# Designing a minibinder against a Cyanophyceae fasciclin domain-containing protein

Target sequence: MIIRRTLTGNLLLGLAGLGLATAIGACTPTTDTSTTTGESPVTESPIAESPIAGSPTATAGANATIDQVVSSNGSFSTLNSAIQAAELESTLSGAGPYTVFAPTDAAFAALPPGTLDRLLLPENKAQLQQLLSYHVVPGSVTSAQITPGEVNTVEGAPVNITTSAGEVTVGNARVTEPDITASNGVIHAIDQVLLPPDLQVE

Starting binder sequence: SSYDRQAEDFLKNQLKFIERRLDYYKKEKLKTKEGKEVIKKLFKIFEKNLKKFKDFKGIDYYMRKMRKVVKDAEDFFNQ

This is the structural model for those sequences.
């Protein structure tokens, strides 16, 4: 009884209490510019404030980070949950540039039963982070720029890329939707989850 | 609208993901404290994503669906 209420109550309170603040809090229009000492018009600080016209709507139109694209695309709802469980949101919203080979929900469903469930255990958070980092390559590499061969991942182990008949394969995964543009890189949707060779689960 | 379709696809798929995880625990009869915490974490993640889609016209439907999945999880782990 108490657990049911707490679970339900937390869900309702969470929705009501954190609406806009969480979604937009990273870009507060805090005015830290003081023009009281405006001796010289050459201060460059006002330029830093130009994006600050402070309206979140002004910046929402074009330039979503990889984290934001994953968070809004229904094909990546499982990947979004995994990234949040691993606490890697800030990494994927970083400066980059990054190339992300993003498994779709179908790719995660193709994992052997229990594999993702074990990775989601709190004791395996580091292994989940390892798995997710294996899907990230430094640099912005479009499908036209991909060359066959081994490519180093953020995890550290390389992943092998092959191309045949205009299709790109990363490890055992085929790229199903290439060149999803983000402000800090590019996303390529893949049809299987990439498993690092030294991943230890359990 | 495009926004409403995008929100619906995302929330539907995320709930399906949670249901598959819960179904795994049910099939394996794993009523562990750790499994309960995983499912609870996934519900918190779903709540966070609901806030992102607060203007979605169908949000009440997905909130009701989520509450049913929450009840199902509670019935399983607390028995």

All structures here are computed, and every change in binding is a prediction rather than a measurement.

## 1. Tyr24→Phe

With Tyr24→Phe in binder helix 1, the modelled interface deteriorates sharply against the starting design, which remains the reference. The tyrosine rests against target Gly114 and Asp117, whereas phenylalanine keeps only Asp117, and the binder docks differently. Only a hydroxyl is removed, so that polar tip probably helps position the ring.

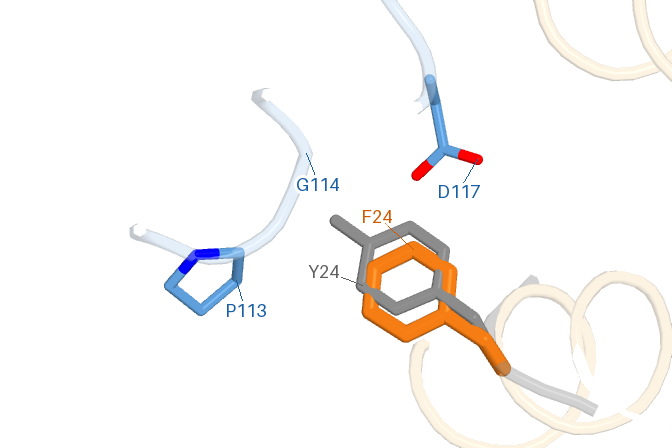
Tyr24→Phe, with the old side chain gray, the new one orange, and target Pro113, Gly114 and Asp117 blue. In every panel, a dashed line is a polar contact in that particular model; the discussion ignores those that don't recur across predictions.

## 2. Lys16→Glu/Asn78→His

Lys16→Glu/Asn78→His changes binder helices 1 and 3, and the modelled interface improves. Position 16 has no lasting target contact before or after, while position 78 gives up a faint touch on target Ile3. The binder shifts, but these contacts neither explain the gain nor show which mutation is responsible. Both are carried forward in the new reference.

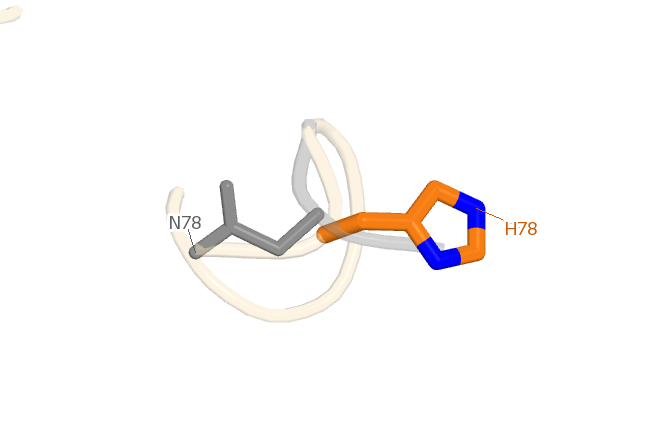
Asn78→His, with no target residue near enough to draw.

## 3. Lys41→Ala

After Lys41→Ala in binder helix 2, the modelled interface deteriorates greatly. Lysine lies against target Ala85; alanine instead meets target Pro122 in a different binding orientation. Lysine has a long hydrocarbon stem beneath its charge, and alanine may lack the reach to replace it.

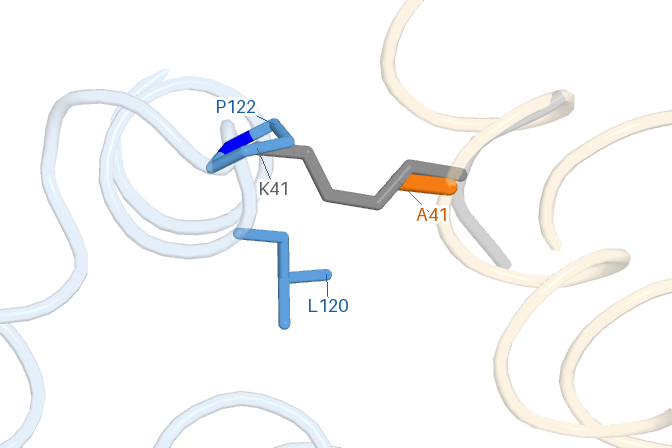
Lys41→Ala beside target Leu120 and Pro122.

## 4. Lys52→Leu

Lys52→Leu, also in helix 2, makes the modelled interface deteriorate badly. Lysine donates a hydrogen bond to target Ser71, which leucine only grazes as the binder shifts. A hydrocarbon side chain cannot supply that bond, a likely reason for the loss.

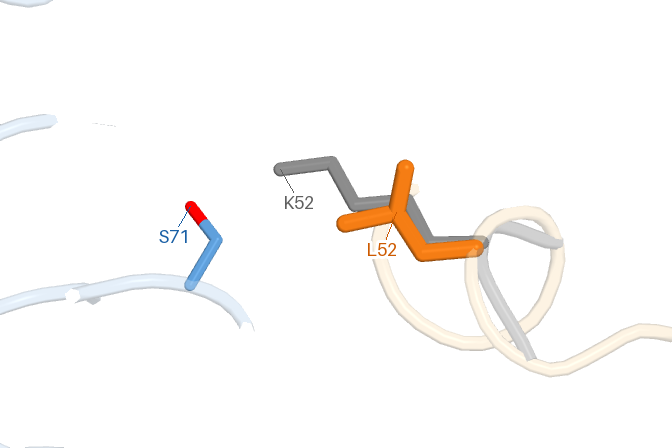
Lys52→Leu beside target Ser71.

## 5. Tyr24→Phe

Tyr24→Phe is now made in the current reference, and the modelled interface again deteriorates sharply. Where tyrosine sits against target Gly114 and Asp117, the mutant has no reliable placement at all. The same result in two backgrounds strengthens the inference that the hydroxyl matters.

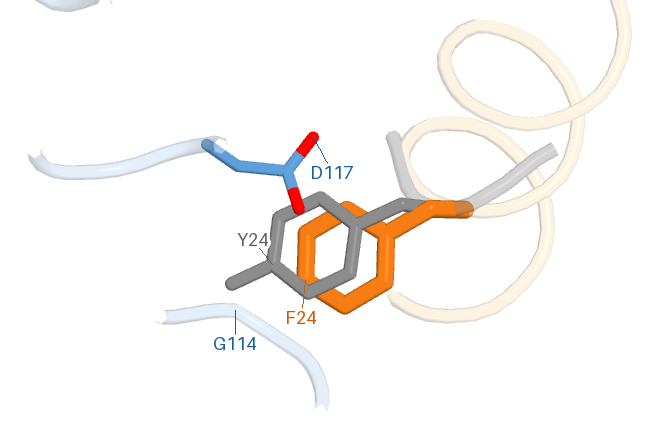
Tyr24→Phe overlaid on the reference, with target Gly114 and Asp117.

## 6. Gln6→Asn

Gln6→Asn shortens a helix 1 side chain by one carbon, and the modelled interface deteriorates severely. Glutamine leans on target Ser72; asparagine hydrogen-bonds to the backbone of target Ser72 and Gly74. The binder shifts, and its Phe17 picks up target Leu120. These added contacts do not explain the loss, though the shorter amide may draw the helix into a poorer position.

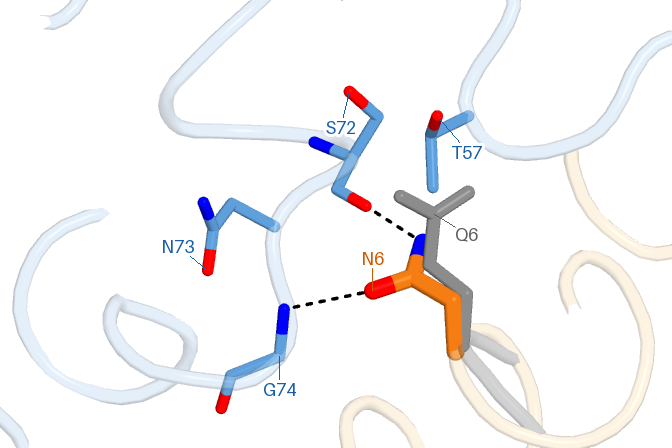
Gln6→Asn with target Thr57, Ser72, Asn73 and Gly74.

## 7. Phe17→Leu

When helix 1 carries Phe17→Leu, the modelled interface deteriorates greatly. The ring spans target Thr78, Ser81 and Leu116, but leucine reaches only Thr78. As the binder shifts, its Tyr25 and Glu34 engage target Asp117 and Leu121, respectively, while its Phe10 leaves target Asn73 and its Gln14 backbone loses a hydrogen bond to target Ser77. Being hydrophobic seems insufficient here without the ring's breadth.

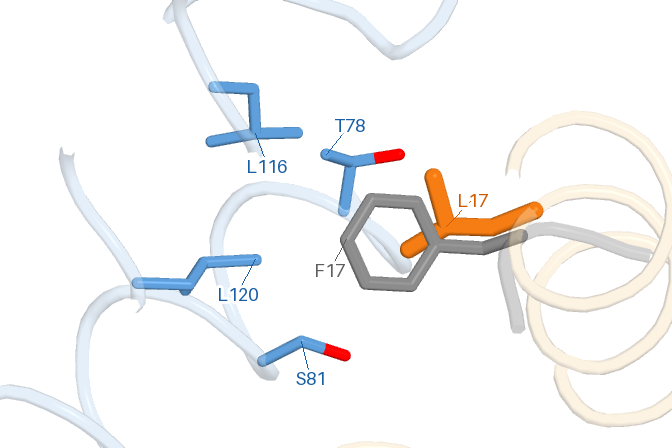
Phe17→Leu among target Thr78, Ser81, Leu116 and Leu120.

## 8. Phe10→Trp/Gln14→Lys

With Phe10→Trp/Gln14→Lys in helix 1, the modelled interface deteriorates drastically, and no dependable complex emerges. In the reference, binder Phe10 covers target Ser71 through Gly74, Ser77 and Asn80, while binder Gln14 hydrogen-bonds to target Ser77, Asn80 and Ser81. Tryptophan may be too bulky, and lysine's side chain cannot accept hydrogen bonds, but this mutant cannot separate the two effects.

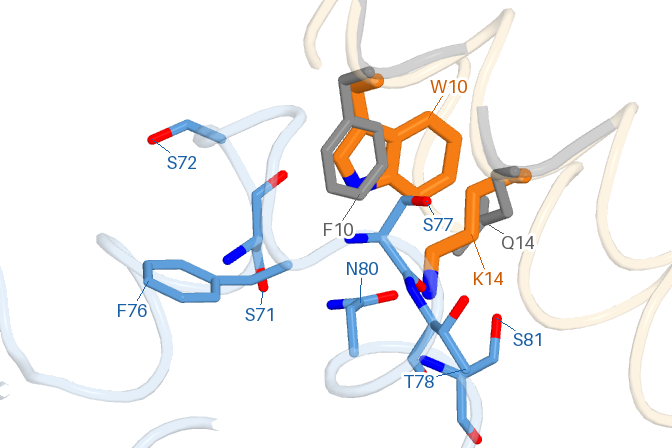
Phe10→Trp/Gln14→Lys overlaid on the reference, near target Ser71, Ser72, Ser77, Asn80 and Ser81.

## 9. Asn49→Tyr

Asn49→Tyr puts an aromatic ring on helix 2, and the modelled interface deteriorates severely. Asparagine hydrogen-bonds to target Asn80, whereas the mutant cannot be placed with confidence. The large ring probably fits poorly where two compact amides meet.

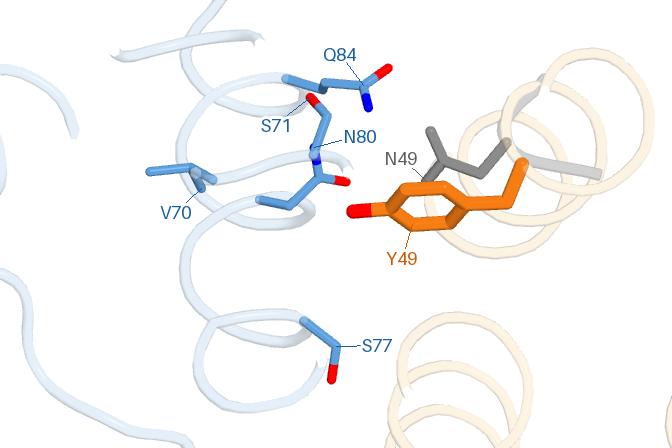
Asn49→Tyr overlaid on the reference, with target Val70, Ser71, Ser77, Asn80 and Gln84.

## 10. Glu34→Met

Following Glu34→Met in helix 2, the modelled interface deteriorates steeply. Glutamate just brushes target Leu121, Pro122 and Glu123. Methionine settles against target Asp117, Arg118 and Leu121, with the binder docked differently. A hydrophobic residue at this edge may favor a competing, poorer arrangement.

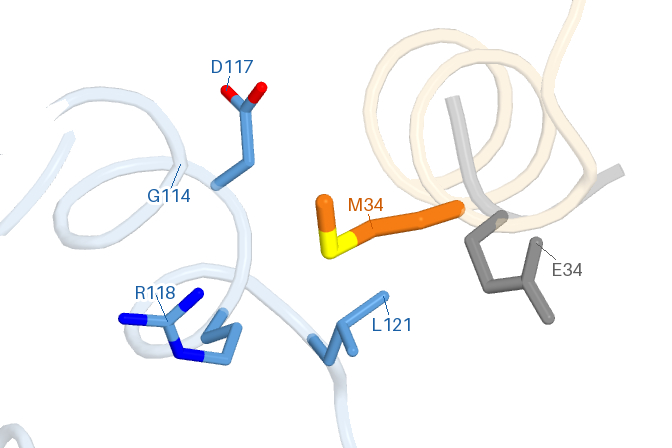
Glu34→Met with target Gly114, Asp117, Arg118 and Leu121.

## 11. Gln14→Phe/Arg67→Lys

Gln14→Phe/Arg67→Lys alters helices 1 and 3, and the modelled interface deteriorates. Glutamine's hydrogen bonds to target Ser77, Asn80 and Ser81 give way to ring packing against target Ser81 and Gln84 in a different orientation. Binder position 67 has no persistent target contact either way, so position 14 is the likelier cause, though it is not isolated.

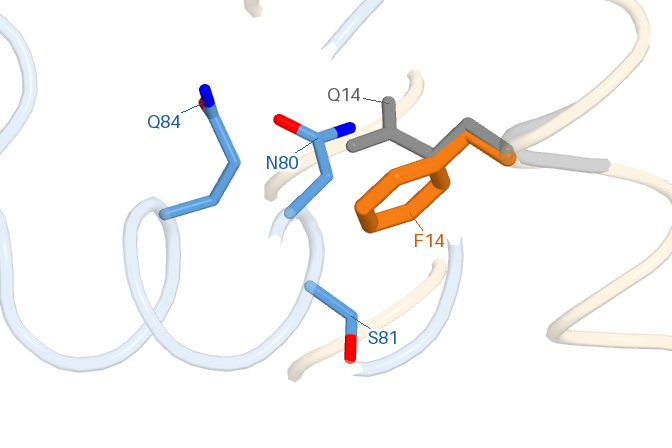
Gln14→Phe beside target Asn80, Ser81 and Gln84.

## 12. Phe10→Tyr/Phe53→Tyr

Phe10→Tyr/Phe53→Tyr adds hydroxyls in helix 1 and a binder loop, and the modelled interface deteriorates greatly. The binder docks differently, with position 10 trading its broad footprint for target Ser71 and Gln84 alone. Position 53 loses its light touch on target Ser71 and Ser72. A hydroxyl may be hard to accommodate at position 10, but either mutation could contribute.

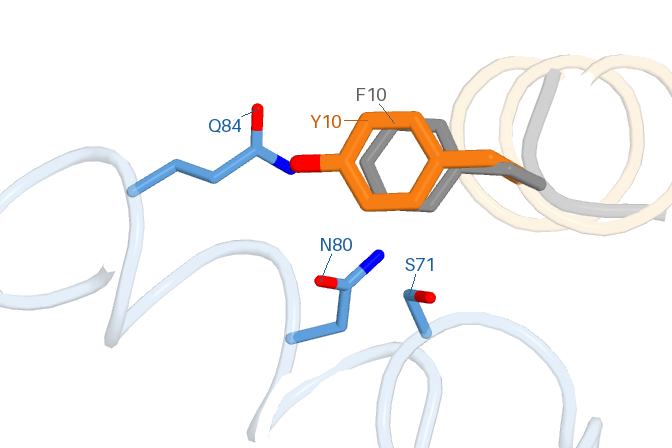
Phe10→Tyr with target Ser71, Asn80 and Gln84.

## 13. Ile45→Ser

With Ile45→Ser in helix 2, the modelled interface deteriorates badly. Isoleucine presses against target Gln84, while the serine mutant finds no convincing docking. Small, polar serine presumably offers too little packing surface.

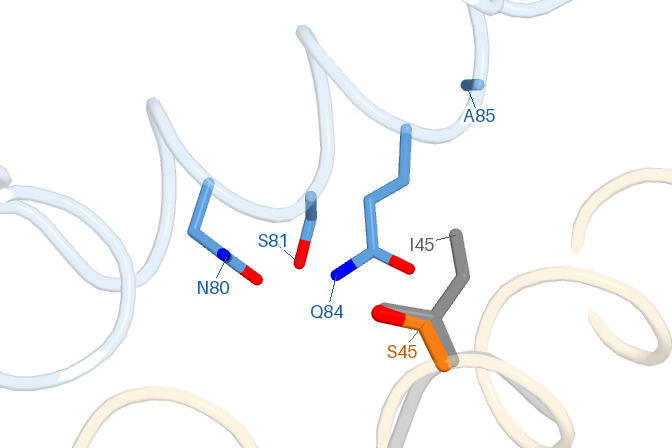
Ile45→Ser overlaid on the reference, with target Asn80, Ser81, Gln84 and Ala85.

## 14. Glu8→Asp

Glu8→Asp shortens an acidic side chain in helix 1, and the modelled interface improves. Neither residue consistently touches the target. The binder shifts and its Phe10 loses contact with target Asn73, which leaves the gain unexplained. This mutant becomes the reference.

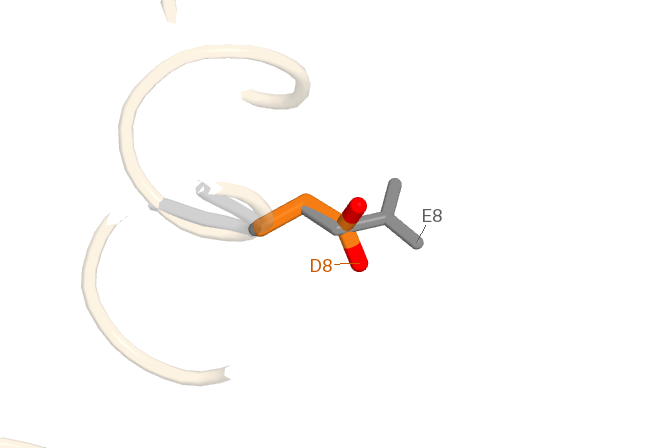
Glu8→Asp, with no target residue close enough to show.

## 15. Gln14→Leu

After Gln14→Leu in helix 1, the modelled interface deteriorates sharply. Glutamine hydrogen-bonds to the target's Ser77 backbone, Asn80 and Ser81; leucine merely skims Ser81. In the shifted complex, binder Asp9, Asn13 and Phe17 gain contacts, but binder Phe10 loses target Ser72, Gly74 and Ser77. This mutant isolates position 14 and suggests that its amide keeps the helix aligned on a polar surface.

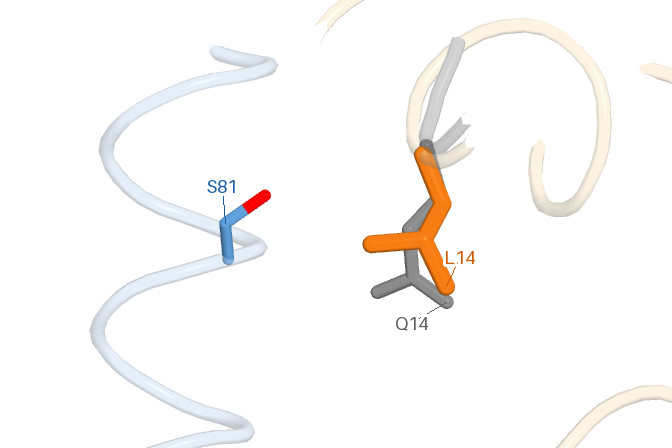
Gln14→Leu beside target Ser81.

## 16. Lys41→Pro

Lys41→Pro in helix 2 makes the modelled interface deteriorate severely. Packing against target Ala85 gives way to a marginal contact with target Pro122. The binder shifts: its Phe17 gains target Leu120 and its Arg20 gains target Ser77 and Asp105, but its Phe10 loses target Ser72, Gly74 and Ser77. Proline may distort the helix, although the similar outcome with alanine points to the missing lysine side chain.

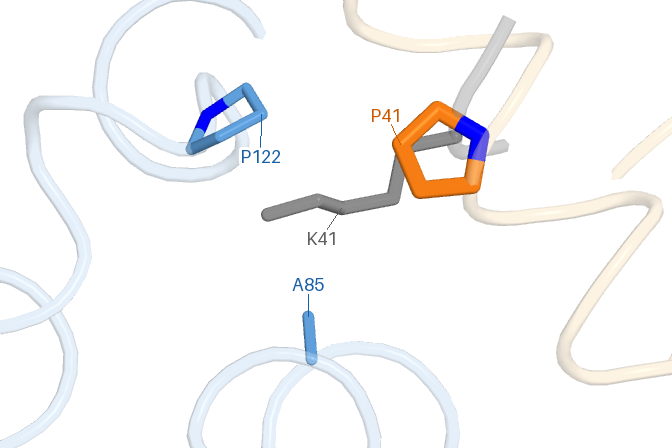
Lys41→Pro with target Ala85 and Pro122.

## 17. Val69→Glu

With Val69→Glu in helix 3, the modelled interface improves, and the mutation is kept. Neither residue holds a target contact. As the binder shifts, its Gln14 adds packing against target Ser77, and its Lys48 loses a salt bridge to target Glu89. Glutamate generally suits helices better than valine, so the benefit may come indirectly through the fold.

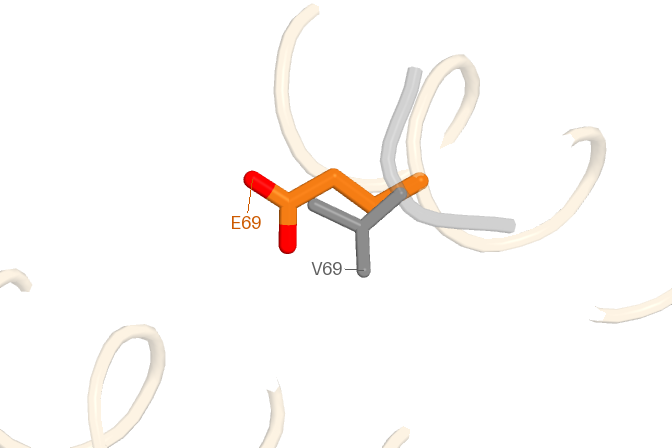
Val69→Glu, with no target residue within drawing range.

## The resulting design

The best design carries Glu8→Asp/Lys16→Glu/Val69→Glu/Asn78→His. Its modelled interface improves greatly over the start and is predicted with confidence.

Final binder sequence: SSYDRQADDFLKNQLEFIERRLDYYKKEKLKTKEGKEVIKKLFKIFEKNLKKFKDFKGIDYYMRKMRKEVKDAEDFFHQ

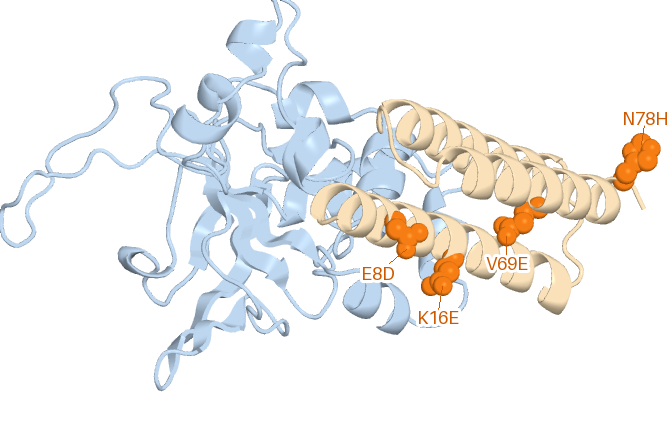
The whole final complex, with the target pale blue, the binder pale orange and the mutated side chains as orange spheres.

## What this target wants from a binder

On binder helix 1, the predictions favor a hydrogen-bonding amide flanked by aromatic rings. Gln14 bonds to target Ser77, Asn80 and Ser81, Phe10 covers the patch around target Ser71 and Gly74, and Phe17 bridges target Thr78, Ser81 and Leu116. Gln6 is favored at its full length and Tyr24 with its hydroxyl. Binder Asn13 bonds to the target's Gly74 backbone and binder Arg21 forms a salt bridge with target Asp117, though neither is tested by mutation.

On binder helix 2, the predictions favor a long side chain at Lys41 and hydrophobic bulk at Ile45, together covering target Gln84 and Ala85, plus a compact amide at Asn49 for target Asn80 and Gln84. Binder Val38, also untested, supplies nonpolar packing against target Leu120 and Leu121.

The predictions disfavor shrinking the packing residues, replacing polar Gln14, Glu34 or Lys52 with hydrophobic ones, and putting a ring at position 49. New contacts often accompany a poorer result when the binder moves to make them. Every retained mutation lies at a position without steady target contact, so the predictions favor preserving the binding face and varying the positions away from it.